The target is a bacterial enoyl-CoA hydratase: MMKPEINDHVAVIRIDHPPANAWDLTTMTAFGKAIAQVESDPCVRVLIITGAGDKFFSAGFDVSDAENTAAISNLGRDVWRRLDRFPKPVIAAINGYALGGGLELAMACHFRLLADAPRLKMGLTELNLGIIPGWGGTQRLPRLVGRAKALEMILFSQTLDAREAFDCGLVDRLVPPEQLLDEAMVMAKRLAERPPVAVRCVLDAFSAGTYEGLDQGLMTEAEGAGTVRQTEDREEGFAAFKEKRKPRFVGR

The starting design is a 68-residue minibinder: SEEEEKKLYKELGKQVVEKIKELVKDGDPALIALAEIFEDFDEDDWKAAFDKLPVDEIATYLLKLAAN

Co-folded model of the target and the binder:
């Protein structure tokens, strides 16, 4: 079951639904609960999402759960949106195949590290079934790889190998498969050292700009600037600078 | 036995992959490429798939997952 594993302010959620880590209603509901737990836990500063096993990150919607299609579709849209607007950094550690809704999950995360595995494929291949990417792929893919590449991937159901995904900007880094989680944890620990309230304020401003437009994004940024001035971490940051030492932020 | 069970899942898995390839052989190159994903499945992956659905439905299910 998808319970968050928490160590040193970093939570790891493993997508665990063999064989392809596909999303049925039960699995999506459990994931939504895990996400909510991570969001509300003040000890957690960073989230890593990865696939259980060594072959799939996620294949997306579980077509065997046909009776729940509408419920899963609505819930998945809400959960992926919640991740895209998450108030803590989210790293996708893409350990294997990421297809359809599974790739859409990775694109809803703030960062994407990809295992450089020889047979790994990524894509939004829904048109092969006469349907479309329904969990944000039509919006998030072009923002990562550009309009023309995104249309080519979606309209032709093109899959990419690891090198292609990195070269086109879909993922941020390639790492050896055996080092994927270690590298994700290194990045997560560095992010966890940053002042948590300020990090939240930056992420909120980015999210507001994307979802509500530039003026609202700038208003949210200004509100965040005010919020951070009232934090203990702001005082720690100024004190550490004056004392020429590394700051120790506590998220208050 | 556990060894006999693993051999069975491996053999059934090979038959499913062959059926998937036959179902897509005249189709879009993207669909053909997706069918090759299942060549990477090991005995445990096939066990999980066969625990989900009857053997005669597995090839269609996996094609729909890959195309999803």
């Amino acid at each position: 079951m998808m319970k968050p594993e928490i160590n040193d302010h970093v939570a790891v959620i493993r997508i665990d639904h063999p064989p392809a880590n596909a999303w049925d209603l039960t699995t999506m509901t459990a994931f939504g609960k895990a996400i909510a737990q991570v969001e509300s836990d003040p000890c957690v500063r960073v989230l890593i999402i990865t696939g259980a096993g060594d072959k799939f990150f996620s294949a997306g919607f579980d077509v065997s759960d046909a009776e729940n299609t509408a419920a899963i579709s609505n819930l998945g849209r809400d959960v992926w949106r919640r991740l895209d607007r998450f108030p803590k950094p989210v790293i996708a550690a893409i350990n294997g195949y990421a297809l359809g809704g599974g790739l859409e999950l990775a694109m809803a995360c703030h960062f994407r590290l990809l295992a450089d595995a020889p047979r790994l494929k990524m894509g939004l291949t829904e048109l092969n079934l006469g349907i479309i990417p329904g969990w944000g792929g039509t919006q998030r893919l072009p923002r990562l790889v550009g309009r023309a590449k995104a249309l080519e991937m979606i309209l032709f159901s093109q899959t990419l190998d690891a090198r292609e995904a990195f070269d086109c900007g879909l993922v941020d880094r390639l790492v050896p498969p055996e080092q994927l989680l270690d590298e994700a944890m290194v990045m997560a620990k560095r992010l966890a050292e940053r002042p948590p309230v300020a990090v939240r304020c930056v992420l909120d401003a980015f999210s507001a700009g994307t979802y509500e437009g530039l003026d609202q994004g700038l208003m949210t940024e200004a509100e965040g600037a005010g919020t951070v001035r009232q934090t203990e971490d702001r005082e720690e940051g100024f004190a550490a600078f004056k004392e020429k030492r590394k700051p120790r932020f506590v998220g208050r | 036995s556990e060894e006999e069970e693993k051999k069975l899942y491996k053999e059934l898995g090979k038959q499913v992959v062959e059926k998937i390839k036959e179902l897509v052989k005249d189709g879009d190159p993207a669909l053909i490429a997706l069918a090759e994903i299942f060549e990477d499945f090991d005995e445990d992956d096939w066990k999980a798939a066969f625990d989900k659905l009857p053997v005669d439905e597995i090839a269609t299910y996996l094609l729909k997952l890959a195309a999803n």

The binder's second helix lies against target Phe56, Tyr97 and Asn128, while acidic side chains in and just beyond that helix pair with target Arg119 and Lys55. The third helix crosses target Pro18 and Pro19, and the fourth helix and the chain's end meet the target loops around Asp62 and Thr125. All structures and outcomes here are inferred from a predictive model, not measured.

The first round makes the change K64L in the fourth helix, where the lysine rests against target Val63 and Leu129. Think of K64L as neutral for predicted binding. Leucine touches the same two residues, which suggests that the lysine's hydrocarbon stem already supplies what this nonpolar patch needs. The starting design stays.

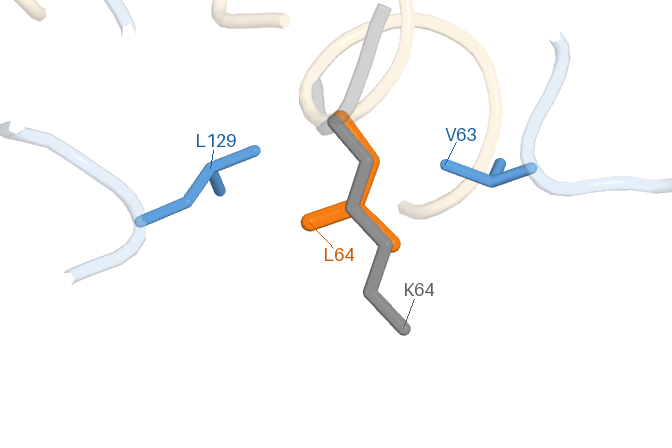
K64L beside target Val63 and Leu129, with the old side chain in gray, the new one in orange and target residues in blue. The close-ups each come from a single predicted structure, whose polar contacts are dashed; a bond that most other predictions lack is treated as absent in the text.

Round two tries Y61F/A66T in the same helix. Tyr61 hydrogen-bonds to target Asp62 and lies against Val63 and Ser64, while the Ala66 backbone bonds to target Thr125. The variant's predicted engagement fades sharply, and it cannot be placed reliably. Phenylalanine lacks the hydroxyl that suits an aspartate partner, and branched threonine is a poorer helix former than alanine, so either change could be responsible.

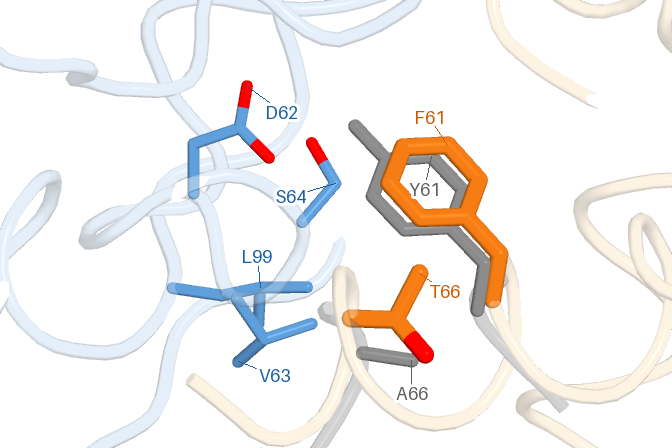
Y61F/A66T with target Asp62, Val63, Ser64 and Leu99.

Round three combines A48V/A49L/L65K. In the third helix, Ala48 sits against target Pro18 and Pro19, and Ala49 grazes the latter; in the fourth, Leu65 contacts target Ala20 and Ala22. Per the model, the combination severely impairs recognition. No dependable pose emerges. Crowding at the prolines and a charge beside nonpolar alanines are both plausible causes.

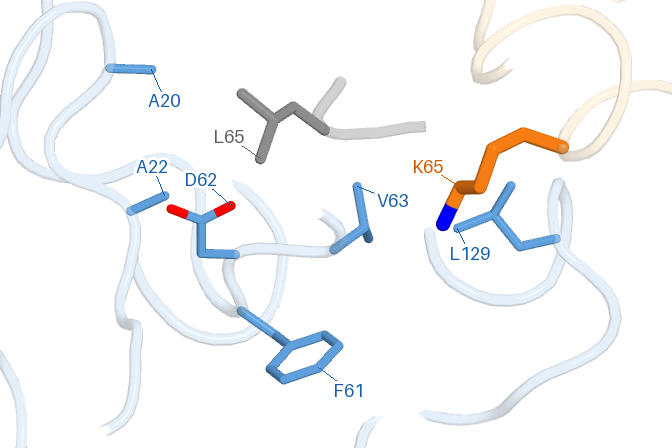
L65K, overlaid on the earlier design's pose, near target Ala20, Ala22, Phe61 and Val63.

Round four brings L31T/K52N. Leu31, in the second helix, touches target Asn128, and Lys52, in the third, hydrogen-bonds to target His17 and forms a salt bridge with Asp62. The modelled interaction suffers, and the binder's position becomes uncertain. Short, neutral asparagine cannot replace a salt bridge, although the smaller side chain at position 31 may also matter.

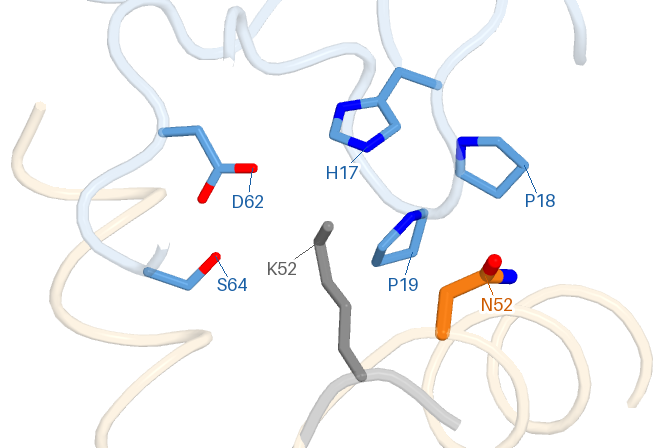
K52N among target His17, Pro18, Pro19, Asp62 and Ser64.

Consider next L23K/L31I/A49L. Leu23, in the first helix, has no lasting target contact, Leu31 meets target Asn128, and Ala49 skims target Pro19. The set hurts predicted binding and yields no trustworthy pose. A49L has now appeared in two unfavorable variants, but always in company, so the cause remains open.

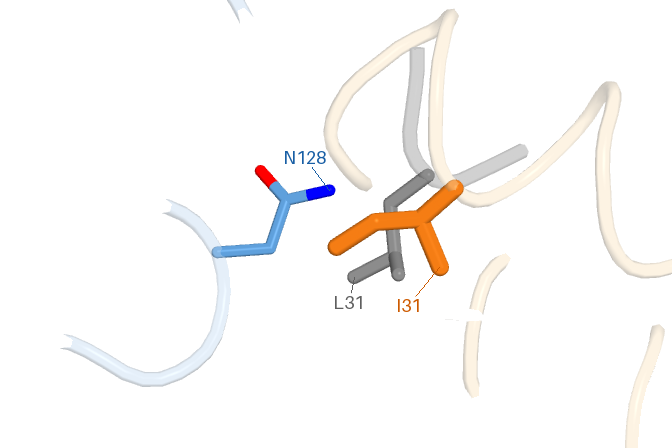
L31I beside target Asn128.

Round six tests A48E alone, replacing the methyl group that sits against target Pro18 and Pro19. This amounts to a large downgrade in predicted binding. The model finds no settled arrangement, but here a single change is responsible. The proline rings probably leave little room for glutamate and offer nothing to compensate its charge.

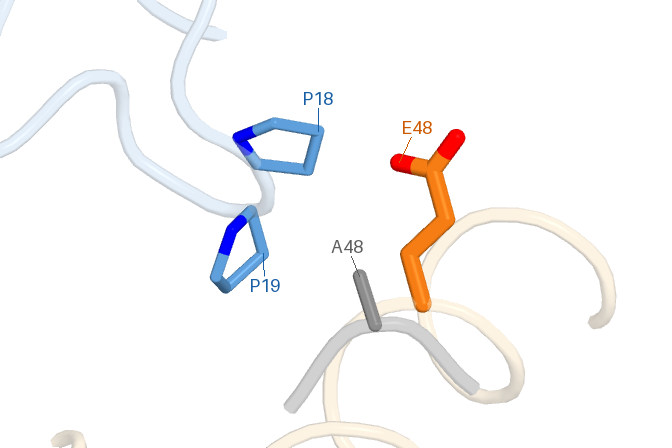
A48E beside target Pro18 and Pro19.

Round seven makes L65V, shortening the fourth-helix side chain that contacts target Ala20 and Ala22. Engagement with the target is predicted to intensify. Valine only brushes those alanines and the target stretch from Ala59 to Val63, while binder Lys52 gains packing against target Pro19, and binder Tyr61 against target Asp62. The smaller residue may let its neighbors settle closer. This variant becomes the best design so far.

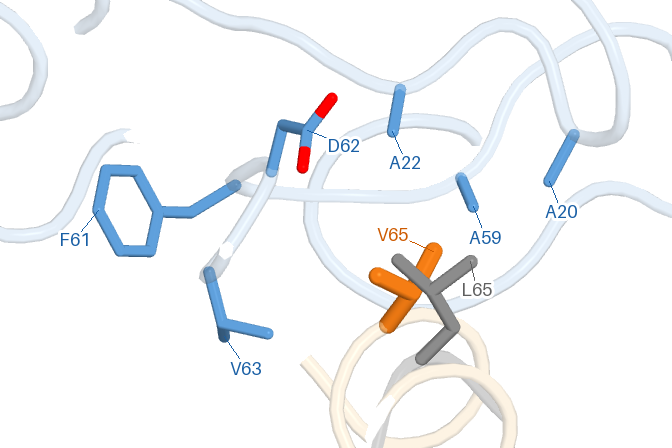
L65V among target Ala20, Ala22, Ala59, Phe61, Asp62 and Val63.

Round eight adds A30S/A33T in the second helix, where Ala30 touches target Ser157 and Ala33 has no consistent partner. Per the model, the pair greatly enhances recognition. Ser30 keeps the Ser157 contact and hydrogen-bonds to target Asn128, and Thr33 reaches target Lys121. These additions apparently outweigh the loss of binder Lys64's contact with target Leu129 and of binder Ala66's backbone bond to target Thr125. The credit cannot be divided, and both changes are carried forward with L65V.

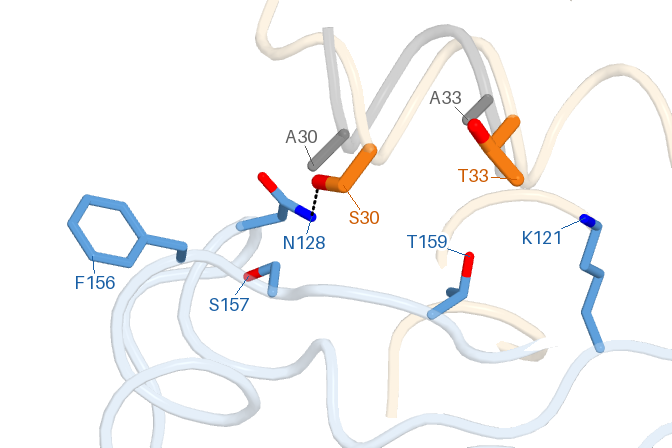
A30S/A33T with target Lys121, Asn128, Phe156, Ser157 and Thr159.

Round nine tries L53M/A66G. Leu53, in a binder loop, leans on target Ser64, and Ala66 now lies at the fringe of target Leu99 and Thr125. The computed interaction suffers badly. Gly66 recovers the backbone bond to Thr125, but Met53 scarcely reaches Ser64, and binder Tyr61 loses its packing against target Asp62. Looser packing, or glycine's tendency to fray a helix, may cost more than the bond returns.

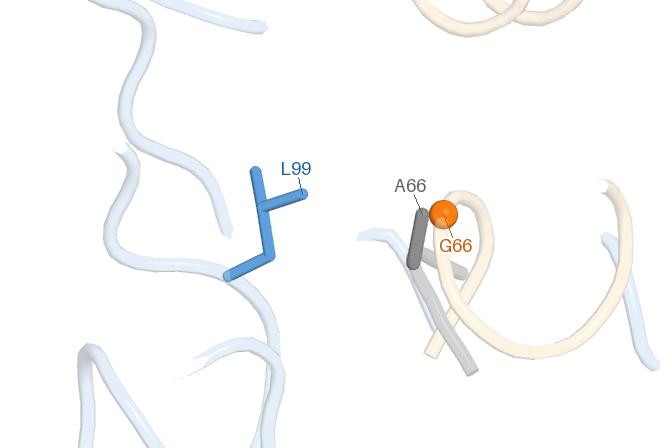
A66G beside target Leu99.

Take A48M/L62A/K64E for round ten. Ala48 abuts target Pro18 and Pro19, Leu62 in the fourth helix lightly touches Pro19, and Lys64 rests on target Val63. The combination is expected to hurt binding greatly, and its contacts cannot be assigned. Methionine, like valine and glutamate before it, may be too large for position 48, though trimming Leu62 or reversing the charge at 64 could contribute.

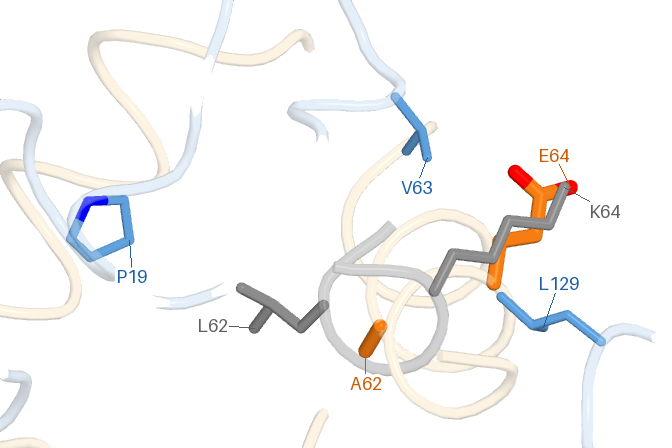
L62A/K64E, overlaid on the earlier design's pose, with target Pro19, Val63 and Leu129.

Round eleven pairs K52T/L62Y. Lys52 engages target His17, Pro19 and Asp62, whereas Leu62 makes only glancing contact with Pro19. Think of this pair as a steep downgrade in modelled binding. No reliable complex results. Threonine, like asparagine earlier, lacks lysine's reach and charge, which points to a role for the salt bridge, but the bulky tyrosine is an alternative explanation.

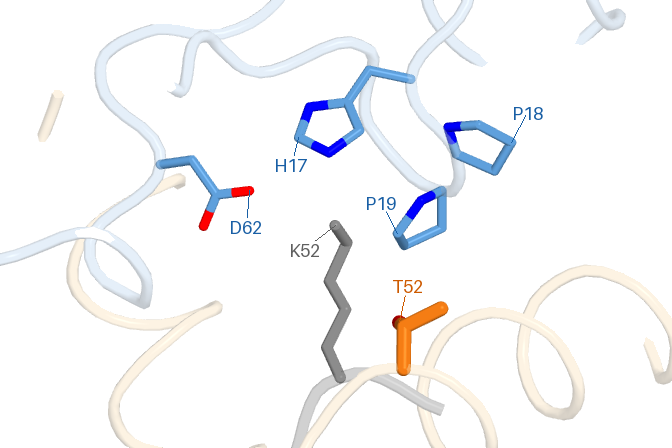
K52T, overlaid on the earlier design's pose, with target His17, Pro18, Pro19 and Asp62.

Round twelve introduces L31M/I32K/K64L. Leu31 contacts target Asn128, its neighbor Ile32 has no regular target partner, and Lys64 contacts target Val63. Predicted engagement remains about steady. Met31 keeps the Asn128 contact, Leu64 spans target Val63 and Leu129, and binder Val65 closes on target Ala22, while binder Asp42 approaches the like charge of target Asp54. Small gains and costs may cancel, and the changes are not kept.

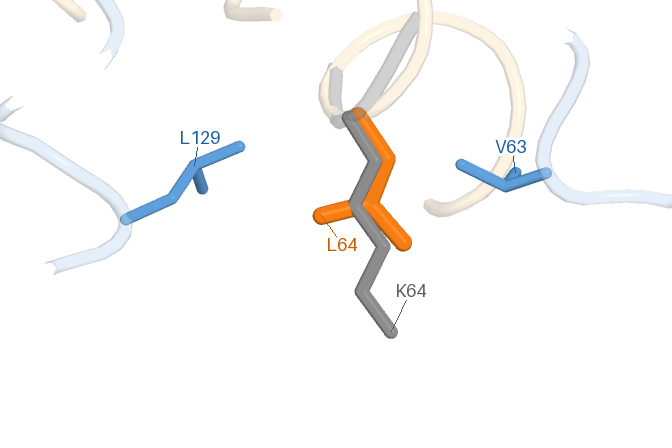
K64L with target Val63 and Leu129.

Round thirteen places L31R/L34I/E36T in the second helix. Leu31 and Leu34 lie against target Asn128 and Leu99 respectively, and the Glu36 backbone bonds to target Arg119. Per the model, recognition is heavily impaired, with no well-defined pose. Isoleucine and threonine both branch close to the backbone and might unsettle this helix, or arginine might fit poorly at 31.

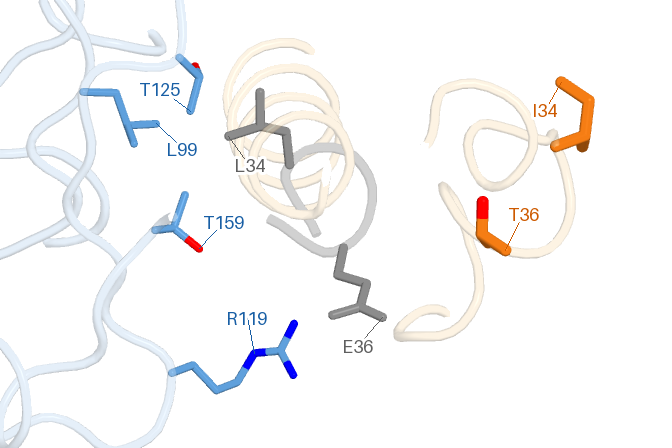
L34I/E36T, overlaid on the earlier design's pose, with target Leu99, Arg119, Thr125 and Thr159.

Round fourteen tries S30A/A49V. Ser30 bonds to target Asn128 and touches Ser157, and Ala49 just reaches target Pro19. The predicted interaction suffers greatly. Ala30 retains Ser157 but loses the hydrogen bond. Val49 presses on Pro19 as binder Ala48 and Lys52 lose their packing there, and contacts regained with target Thr125 and Leu129 do not compensate. The result fits a useful hydroxyl at 30, a need for a small residue at 49, or both.

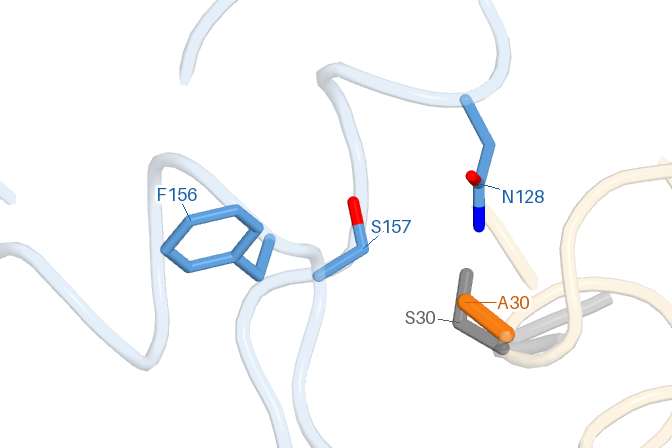
S30A beside target Asn128, Phe156 and Ser157.

Turn now to L12Q/I20A/L31M. Leu12 and Ile20 belong to the binder's first helix and make no sustained target contact, while Leu31 touches target Asn128. The set helps predicted binding and is kept. Met31 still meets Asn128, binder Phe38 gains contact with target Phe56, and binder Asp40 gives up its packing against target Lys55. Since L31M was earlier part of a neutral variant, the first-helix changes may act indirectly, but the contacts do not establish a cause.

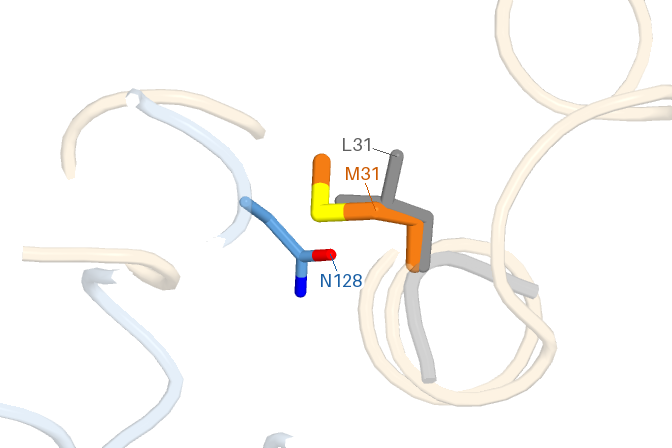
L31M beside target Asn128.

The best design overall carries L12Q/I20A/A30S/L31M/A33T/L65V and is predicted to bind far better than the start: SEEEEKKLYKEQGKQVVEKAKELVKDGDPSMITLAEIFEDFDEDDWKAAFDKLPVDEIATYLLKVAAN

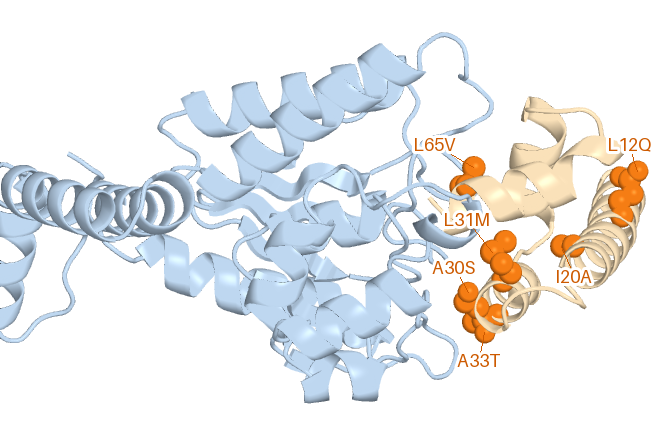
The whole final complex, with the target in pale blue, the binder in pale orange and side chains that differ from the start as orange spheres.

The predictions favor a binder that combines nonpolar packing with well-placed polar partners. Binder Ile37, Phe38 and Phe41 cover target Phe56, binder Glu39 and Asp40 pair with target Arg119, and binder Asp42 and Asp45 with target Lys55. The binder's last two residues make backbone hydrogen bonds to target Thr125, Glu126 and Gly101. None of these positions was varied, so their importance rests on modelled contacts alone.

Among the varied positions, the favored side chains are small hydroxyl-bearing ones at 30 and 33, facing target Asn128 and Lys121; leucine or methionine at 31; alanine at 48 and 49, beside the target's prolines; and valine in preference to leucine at 65. Lysine at 52 and tyrosine at 61 appear worth keeping for their grip on target Asp62, while 64 accepts lysine or leucine. The clearest thing to avoid is glutamate at 48. Combined changes also caution against added bulk at 48 or 49, short neutral residues at 52, and glycine or threonine at 66.